The target is a DUF6894 domain-containing protein from Aureimonas.

Target sequence: MRYYFNQIKGDGVVLDHEGSEHPDLAAALTEAVDAAREIMAVAVRSGWDISHEAFEVLDETHQVLARVPFSTVLSQREPSTKL

Starting nanobody, numbered sequentially along the chain: QVQLVESGGGPVEAGGSLRLSCAASGRGFDRYDVAWFRQAPGKEREFLSVLMHDGSPGSIADSVKGRFTMSRDPAKITVYLQMNGLKPEDTAVYYCAAQRADEILVMRDPDSYDDWGQGTQVTVSS

The two are predicted to dock like this:
């Protein structure tokens, strides 16, 4: 099934016109989490905090199935961290 | 978490209208996404509609699209479900459910919502 990952940027939206194939919504959500982490990593290198952004995951009929806030995709702290 | 109480259910004739209310007690309800579900006897809970904390529409079930509309009061402590063109198949217990806006939400999945009301009965006579 094809899913679309629109990026919600406060007052704007970046549309995913291509979409990607996933076996189910759970797999699509895993991809959304991974993609959010990649985008956030790039933003951090440029000095931007985009934790307020989110993905909306849509199906082929353009129904919104899920929302993934970028704030949910990172751990708040690492356990047992050695400096 | 919030505590939710539905009201406004009751008997109604086919073609009629009802407005359900979901009143919250607890802090921070303005930061919750709120959905309506229903459950007819012997059936699983059915997703109806979700209203996002920022007031934007979320998702709506095809079975009620054009007939049911959600809204939120200006103080954001009450959520409404306006039901028009009611049919006998709309007979069910109606539940409001809520999830924090800073959590992942699978909009149509009851398990995605942490807080539930006790439900209000809607009975549509033919």
């Amino acid at each position: 099934m094809r899913y679309y990952f629109n990026q919600i940027k406060g007052d704007g939206v970046v549309l995913d016109h291509e979409g990607s194939e996933h076996p189910d919504l759970a797999a699509a959500l895993t991809e959304a989490v991974d993609a959010a982490r990649e985008i956030m990593a790039v933003a951090v290198r440029s000095g931007w905090d985009i934790s307020h952004e989110a993905f909306e995951v849509l199906d082929e009929t353009h129904q919104v199935l899920a929302r993934v806030p970028f704030s949910t995709v990172l751990s708040q702290r690492e356990p047992s961290t050695k400096l | 978490q919030v505590q939710l109480v539905e009201s406004g259910g009751g008997p109604v004739e086919a073609g009629g209208s009802l407005r359900l209310s979901c009143a919250a007690s607890g802090r921070g309800f303005d930061r919750y996404d709120v959905a309506w579900f229903r459950q007819a006897p012997g059936k699983e809970r059915e997703f109806l509609s979700v209203l996002m904390h920022d007031g934007s529409p979320g998702s709506i079930a095809d079975s009620v699209k054009g007939r049911f509309t959600m809204s939120r009061d200006p103080a954001k402590i009450t959520v409404y479900l306006q039901m028009n063109g009611l049919k006998p198949e709309d007979t069910a217990v109606y539940y409001c459910a809520a999830q924090r806006a800073d959590e992942i939400l699978v909009m149509r999945d009851p398990d995605s919502y942490d807080d539930w009301g006790q439900g209000t009965q809607v009975t549509v006579s033919s």

All structures and binding outcomes here are computed predictions, not measurements.

What does R108Q in the nanobody's CDR3 do? The modelled interaction is about as strong as before. Arginine hydrogen-bonds to Q63 in a target loop, while the shorter glutamine only grazes it. The binder's S59 and I60 pick up contacts with Q63, which may compensate. The starting design remains the reference, the best design so far.

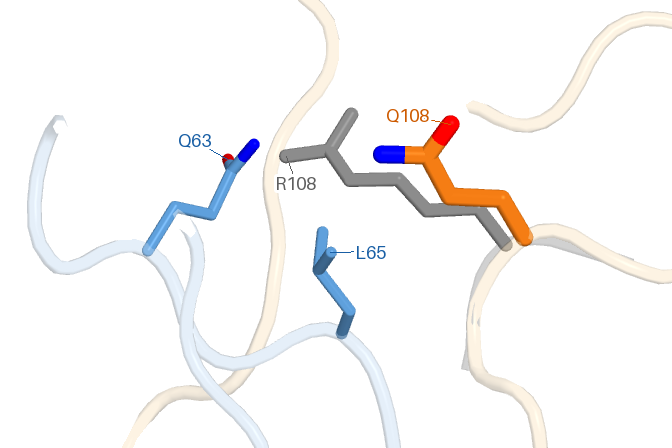
R108Q beside the target's Q63 and L65, with the old side chain gray, the new one orange and target residues blue. These views use one predicted model apiece and draw its polar contacts as dashes; the text goes by what most predictions agree on, which may be fewer bonds.

How do D33H in CDR1 and D102T in CDR3 fare together? They are predicted to improve binding. Histidine gives up the aspartate's salt bridge to the target's R67, but the binder's D54 forms one instead and S56 adds a hydrogen bond. Position 102 only brushes the target's P69, S71 and T72 with either side chain. Neither mutation can be credited alone, and both enter the new reference.

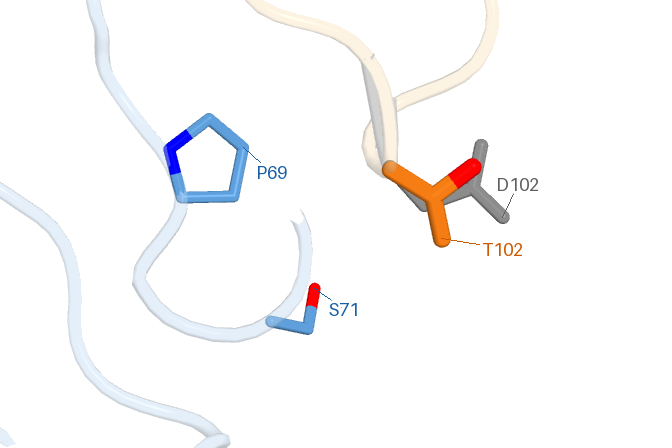
D102T with the target's P69 and S71.

What follows from L105G in CDR3? The modelled interaction gets stronger. Both residues make a backbone hydrogen bond with the target's R67, so that link needs no leucine side chain. CDR2 trades its D54 and S56 bonds to R67 for contacts along the target's loop: M52 rests against V64, G58 pairs with the V64 backbone, and nearby I60 bonds to Q63. Removing bulk may let the binder settle differently. This variant becomes the reference.

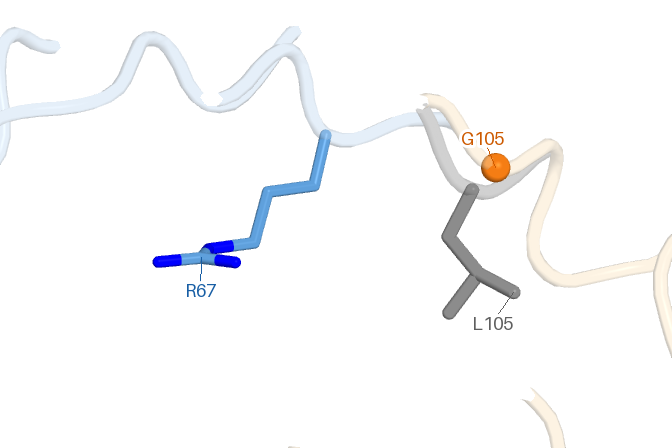
L105G with the target's R67.

And E103D, also in CDR3? The prediction is essentially unchanged. Both acidic residues lie at the margin of the target's R67, P69 and T72, so shortening the side chain probably disturbs little. The reference keeps E103.

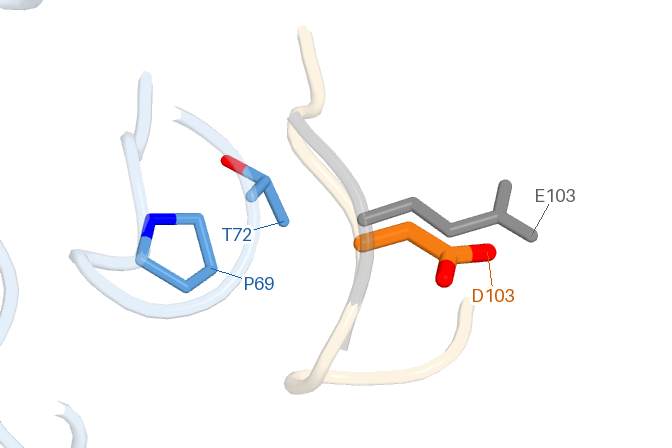
E103D with the target's P69 and T72.

How does M107Y in CDR3 compare? It is expected to hurt badly and is dropped. Like methionine, tyrosine lies against the target's V64, L65 and A66 and makes a backbone bond with L65. However, the binder's M52 loses its packing and G58 its bond to V64. A rigid ring may crowd CDR2 away where flexible methionine fits.

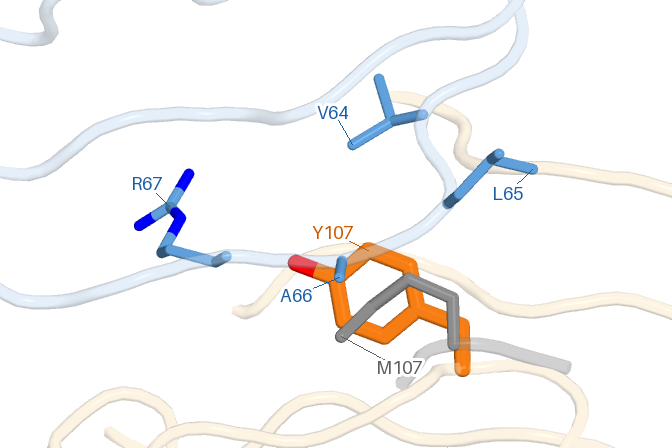
M107Y with the target's V64, L65, A66 and R67.

What happens with R108T? The predicted loss is large, so arginine stays. Threonine makes no lasting contact with the target, and the binder's S59 shifts its hydrogen bond from the target's Q63 to the V64 backbone. Losing arginine's bond to Q63 cannot be the whole explanation, since R108Q lost it at no clear cost in the starting design. A short, branched side chain may suit this part of CDR3 poorly.

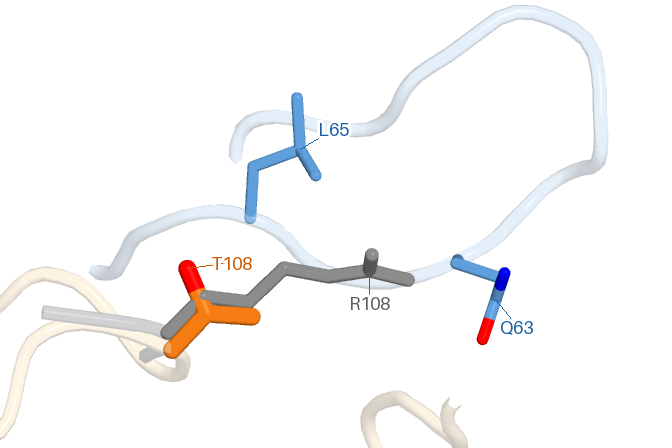
R108T with the target's Q63 and L65.

What about T102R with G105Y? This variant comes out far behind in the prediction and is discarded. In the reference, T102 skims the target and G105 bonds to the backbone of its R67. The variant has no reliable modelled position on the target, so new contacts cannot be read, nor the mutations' effects separated.

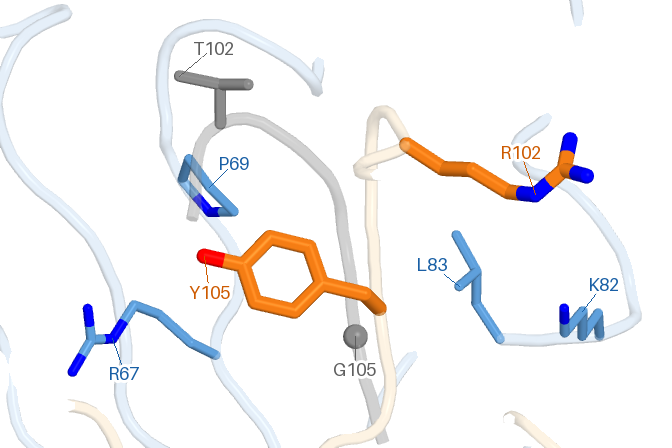
G105Y and T102R with the target's R67, P69, K82 and L83.

Where does S59G in CDR2, combined with G105F, lead? The modelled interaction gets much weaker, and neither mutation is kept. Glycine lacks the hydroxyl with which S59 bonds to the target's Q63. Phenylalanine preserves the backbone bond to the target's R67, but the M52, G58 and I60 contacts that arrived with L105G disappear. The missing hydroxyl, the added bulk or both could be responsible.

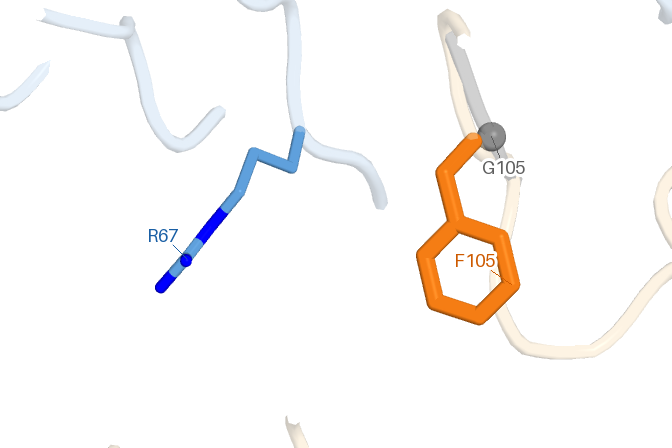
G105F with the target's R67.

What is the effect of I104K in CDR3? It is predicted to impair binding severely, and isoleucine is retained. I104 nestles against the target's V68 and T72, whereas the lysine variant cannot be placed with confidence. Putting a charge on this largely nonpolar patch is a plausible cause.

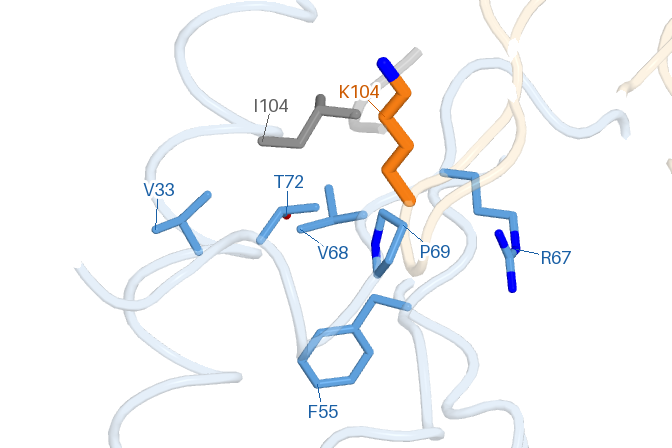
I104K, laid onto the earlier design's pose, with the target's R67, V68, P69 and T72.

How does the pair T102F and G105L perform? It brings a predicted loss and is set aside. Phenylalanine stays as peripheral as threonine, and leucine keeps the backbone bond to the target's R67. The binder's D54 and S56 return to R67, while M52, G58 and I60 lose their holds on the target's V64 and Q63. This reverses the shift seen with L105G, which points toward leucine, though T102F may contribute.

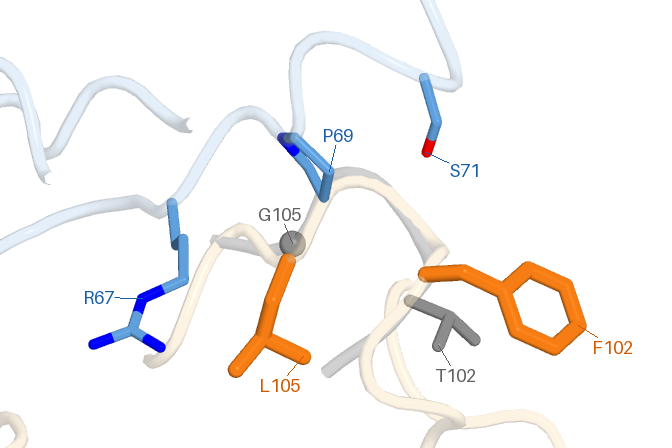
G105L and T102F with the target's R67, P69 and S71.

What does S59V do? It is expected to hurt greatly, so serine remains. Valine replaces the hydrogen bond to the target's Q63 with packing against Q63 and L65 and a backbone bond to V64. Meanwhile the binder's G58 and M107 lose contacts with V64. The branched side chain seems to unsettle its neighbours' fit.

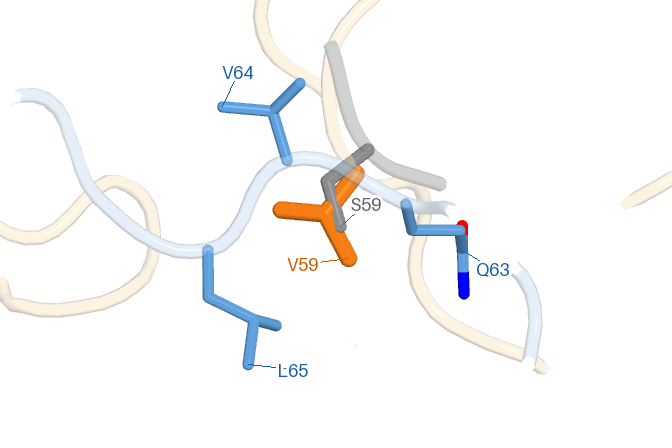
S59V with the target's Q63, V64 and L65.

How do H33D and G105W fare in combination? The prediction puts them far behind, and the reference stands. Aspartate restores the salt bridge to the target's R67, and tryptophan leans on R67 while keeping the backbone bond. On the binder, M52 loses contact with R67, I60 with Q63, and V106 with the target's L25. This variant alone cannot say which mutation is responsible.

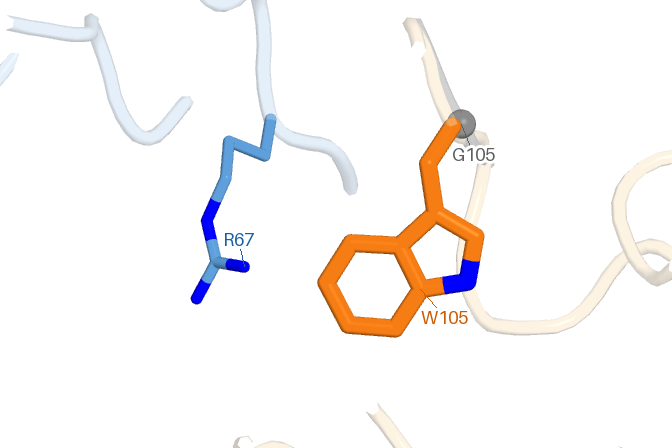
G105W with the target's R67.

And H33D by itself? This is a predicted gain and gives the new reference. Where histidine hardly reaches the target's R67, aspartate forms a salt bridge, and the backbones of the binder's R100 and E103 also bond to it. These links apparently outweigh some lost packing by M52, I104 and V106.

The comparison pins the previous variant's loss on G105W. It also suggests that D102T drove the earlier gain alongside D33H, although position 105 was leucine then.

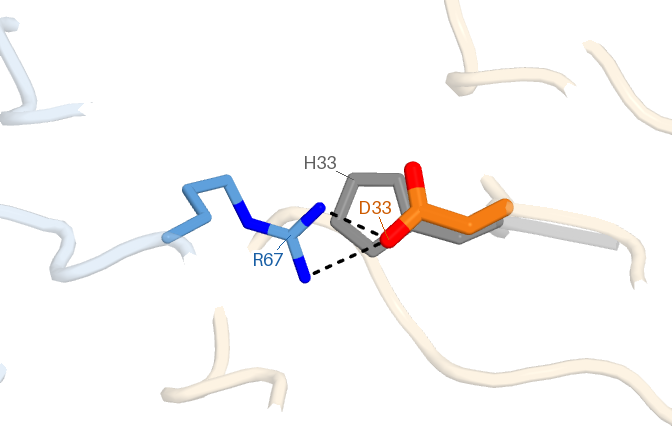
H33D with the target's R67.

What comes of G58N in CDR2 with I104G? The modelled interaction weakens sharply, and both mutations are left behind. Asparagine loses the backbone pairing with the target's V64, and glycine removes the packing against its V68. The backbone bonds from the binder's R100, A101 and E103 to the target's R67 also go, and the binder's D54 ends up near the target's like-charged E56. With both sites disturbed, neither mutation can be singled out.

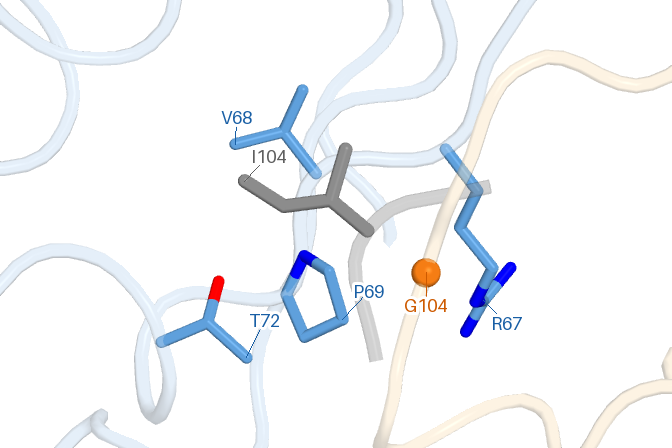
I104G with the target's R67, V68, P69 and T72.

How does S59T compare? It is predicted to impair binding and is not adopted. Threonine keeps the hydrogen bond to the target's Q63 and adds packing there, but the binder's G58 loses its bond to V64 and R108 its bond to Q63. The binder's D54 also approaches the target's E56, negative charge against negative charge. As with valine, branching at position 59 appears to displace neighbouring contacts.

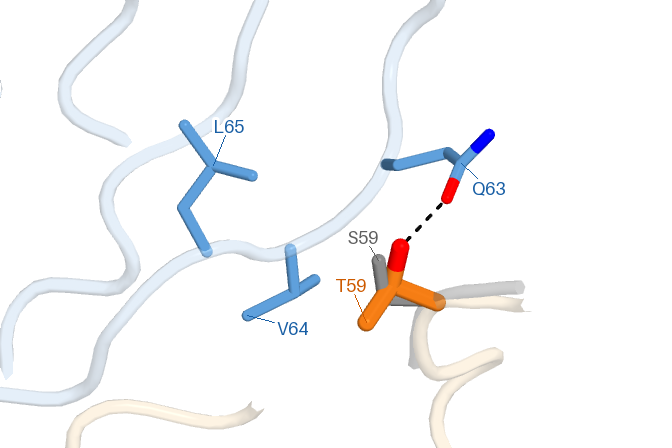
S59T with the target's Q63, V64 and L65.

What does H53W in CDR2 change? Predicted binding stays about level. Both rings make only glancing contact with the target's R67, so the larger one seems to find nothing more to grip. The reference keeps histidine.

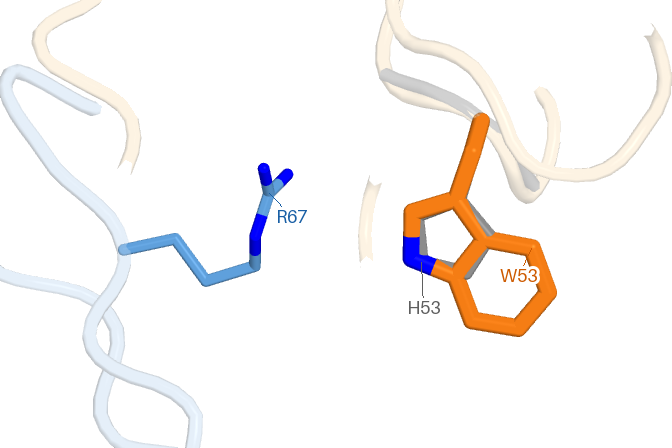
H53W with the target's R67.

The best design overall is the one reached with H33D alone. With position 33 back to aspartate, it differs from the start only by D102T and L105G, yet it comes out far ahead in the prediction, with a confidently modelled interface.

Final sequence: QVQLVESGGGPVEAGGSLRLSCAASGRGFDRYDVAWFRQAPGKEREFLSVLMHDGSPGSIADSVKGRFTMSRDPAKITVYLQMNGLKPEDTAVYYCAAQRATEIGVMRDPDSYDDWGQGTQVTVSS

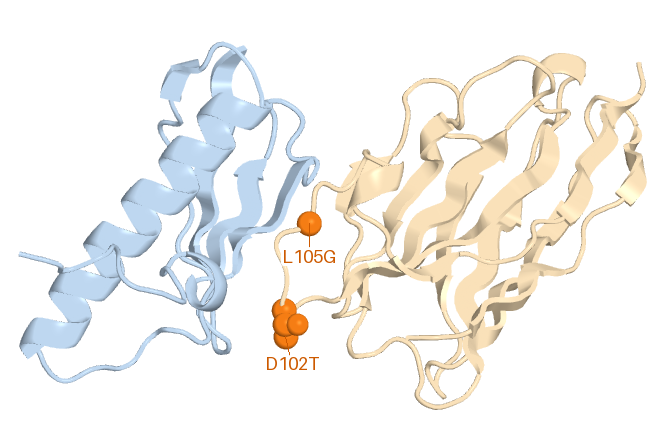
The final complex, with the target pale blue, the binder pale orange and the side chains that differ from the start as orange spheres.

The predictions favor a binder that follows the target from Q63 to V68, relying heavily on backbone hydrogen bonds. The target's R67 is central, taking a salt bridge from the binder's D33 and bonds from the backbones of R100, A101, E103 and G105. Nonpolar packing is best supplied by isoleucine at 104 against the target's V68, flexible methionine at 107 along V64 to R67, and M52 against V64. At the target's Q63 and V64, the favored arrangement has glycine at binder position 58, a small, unbranched serine at 59, the backbone of I60, and arginine at 108, where glutamine was tolerated in the starting design. Glycine is preferred at 105 and probably threonine at 102, while the substitutions tried at 53 and 103 make little difference.

The predictions argue against bulk at 105, lysine at 104, tyrosine at 107, valine or threonine at 59, and threonine at 108. An added local contact is no guarantee of a predicted gain when the binder's other links to this stretch of the target give way.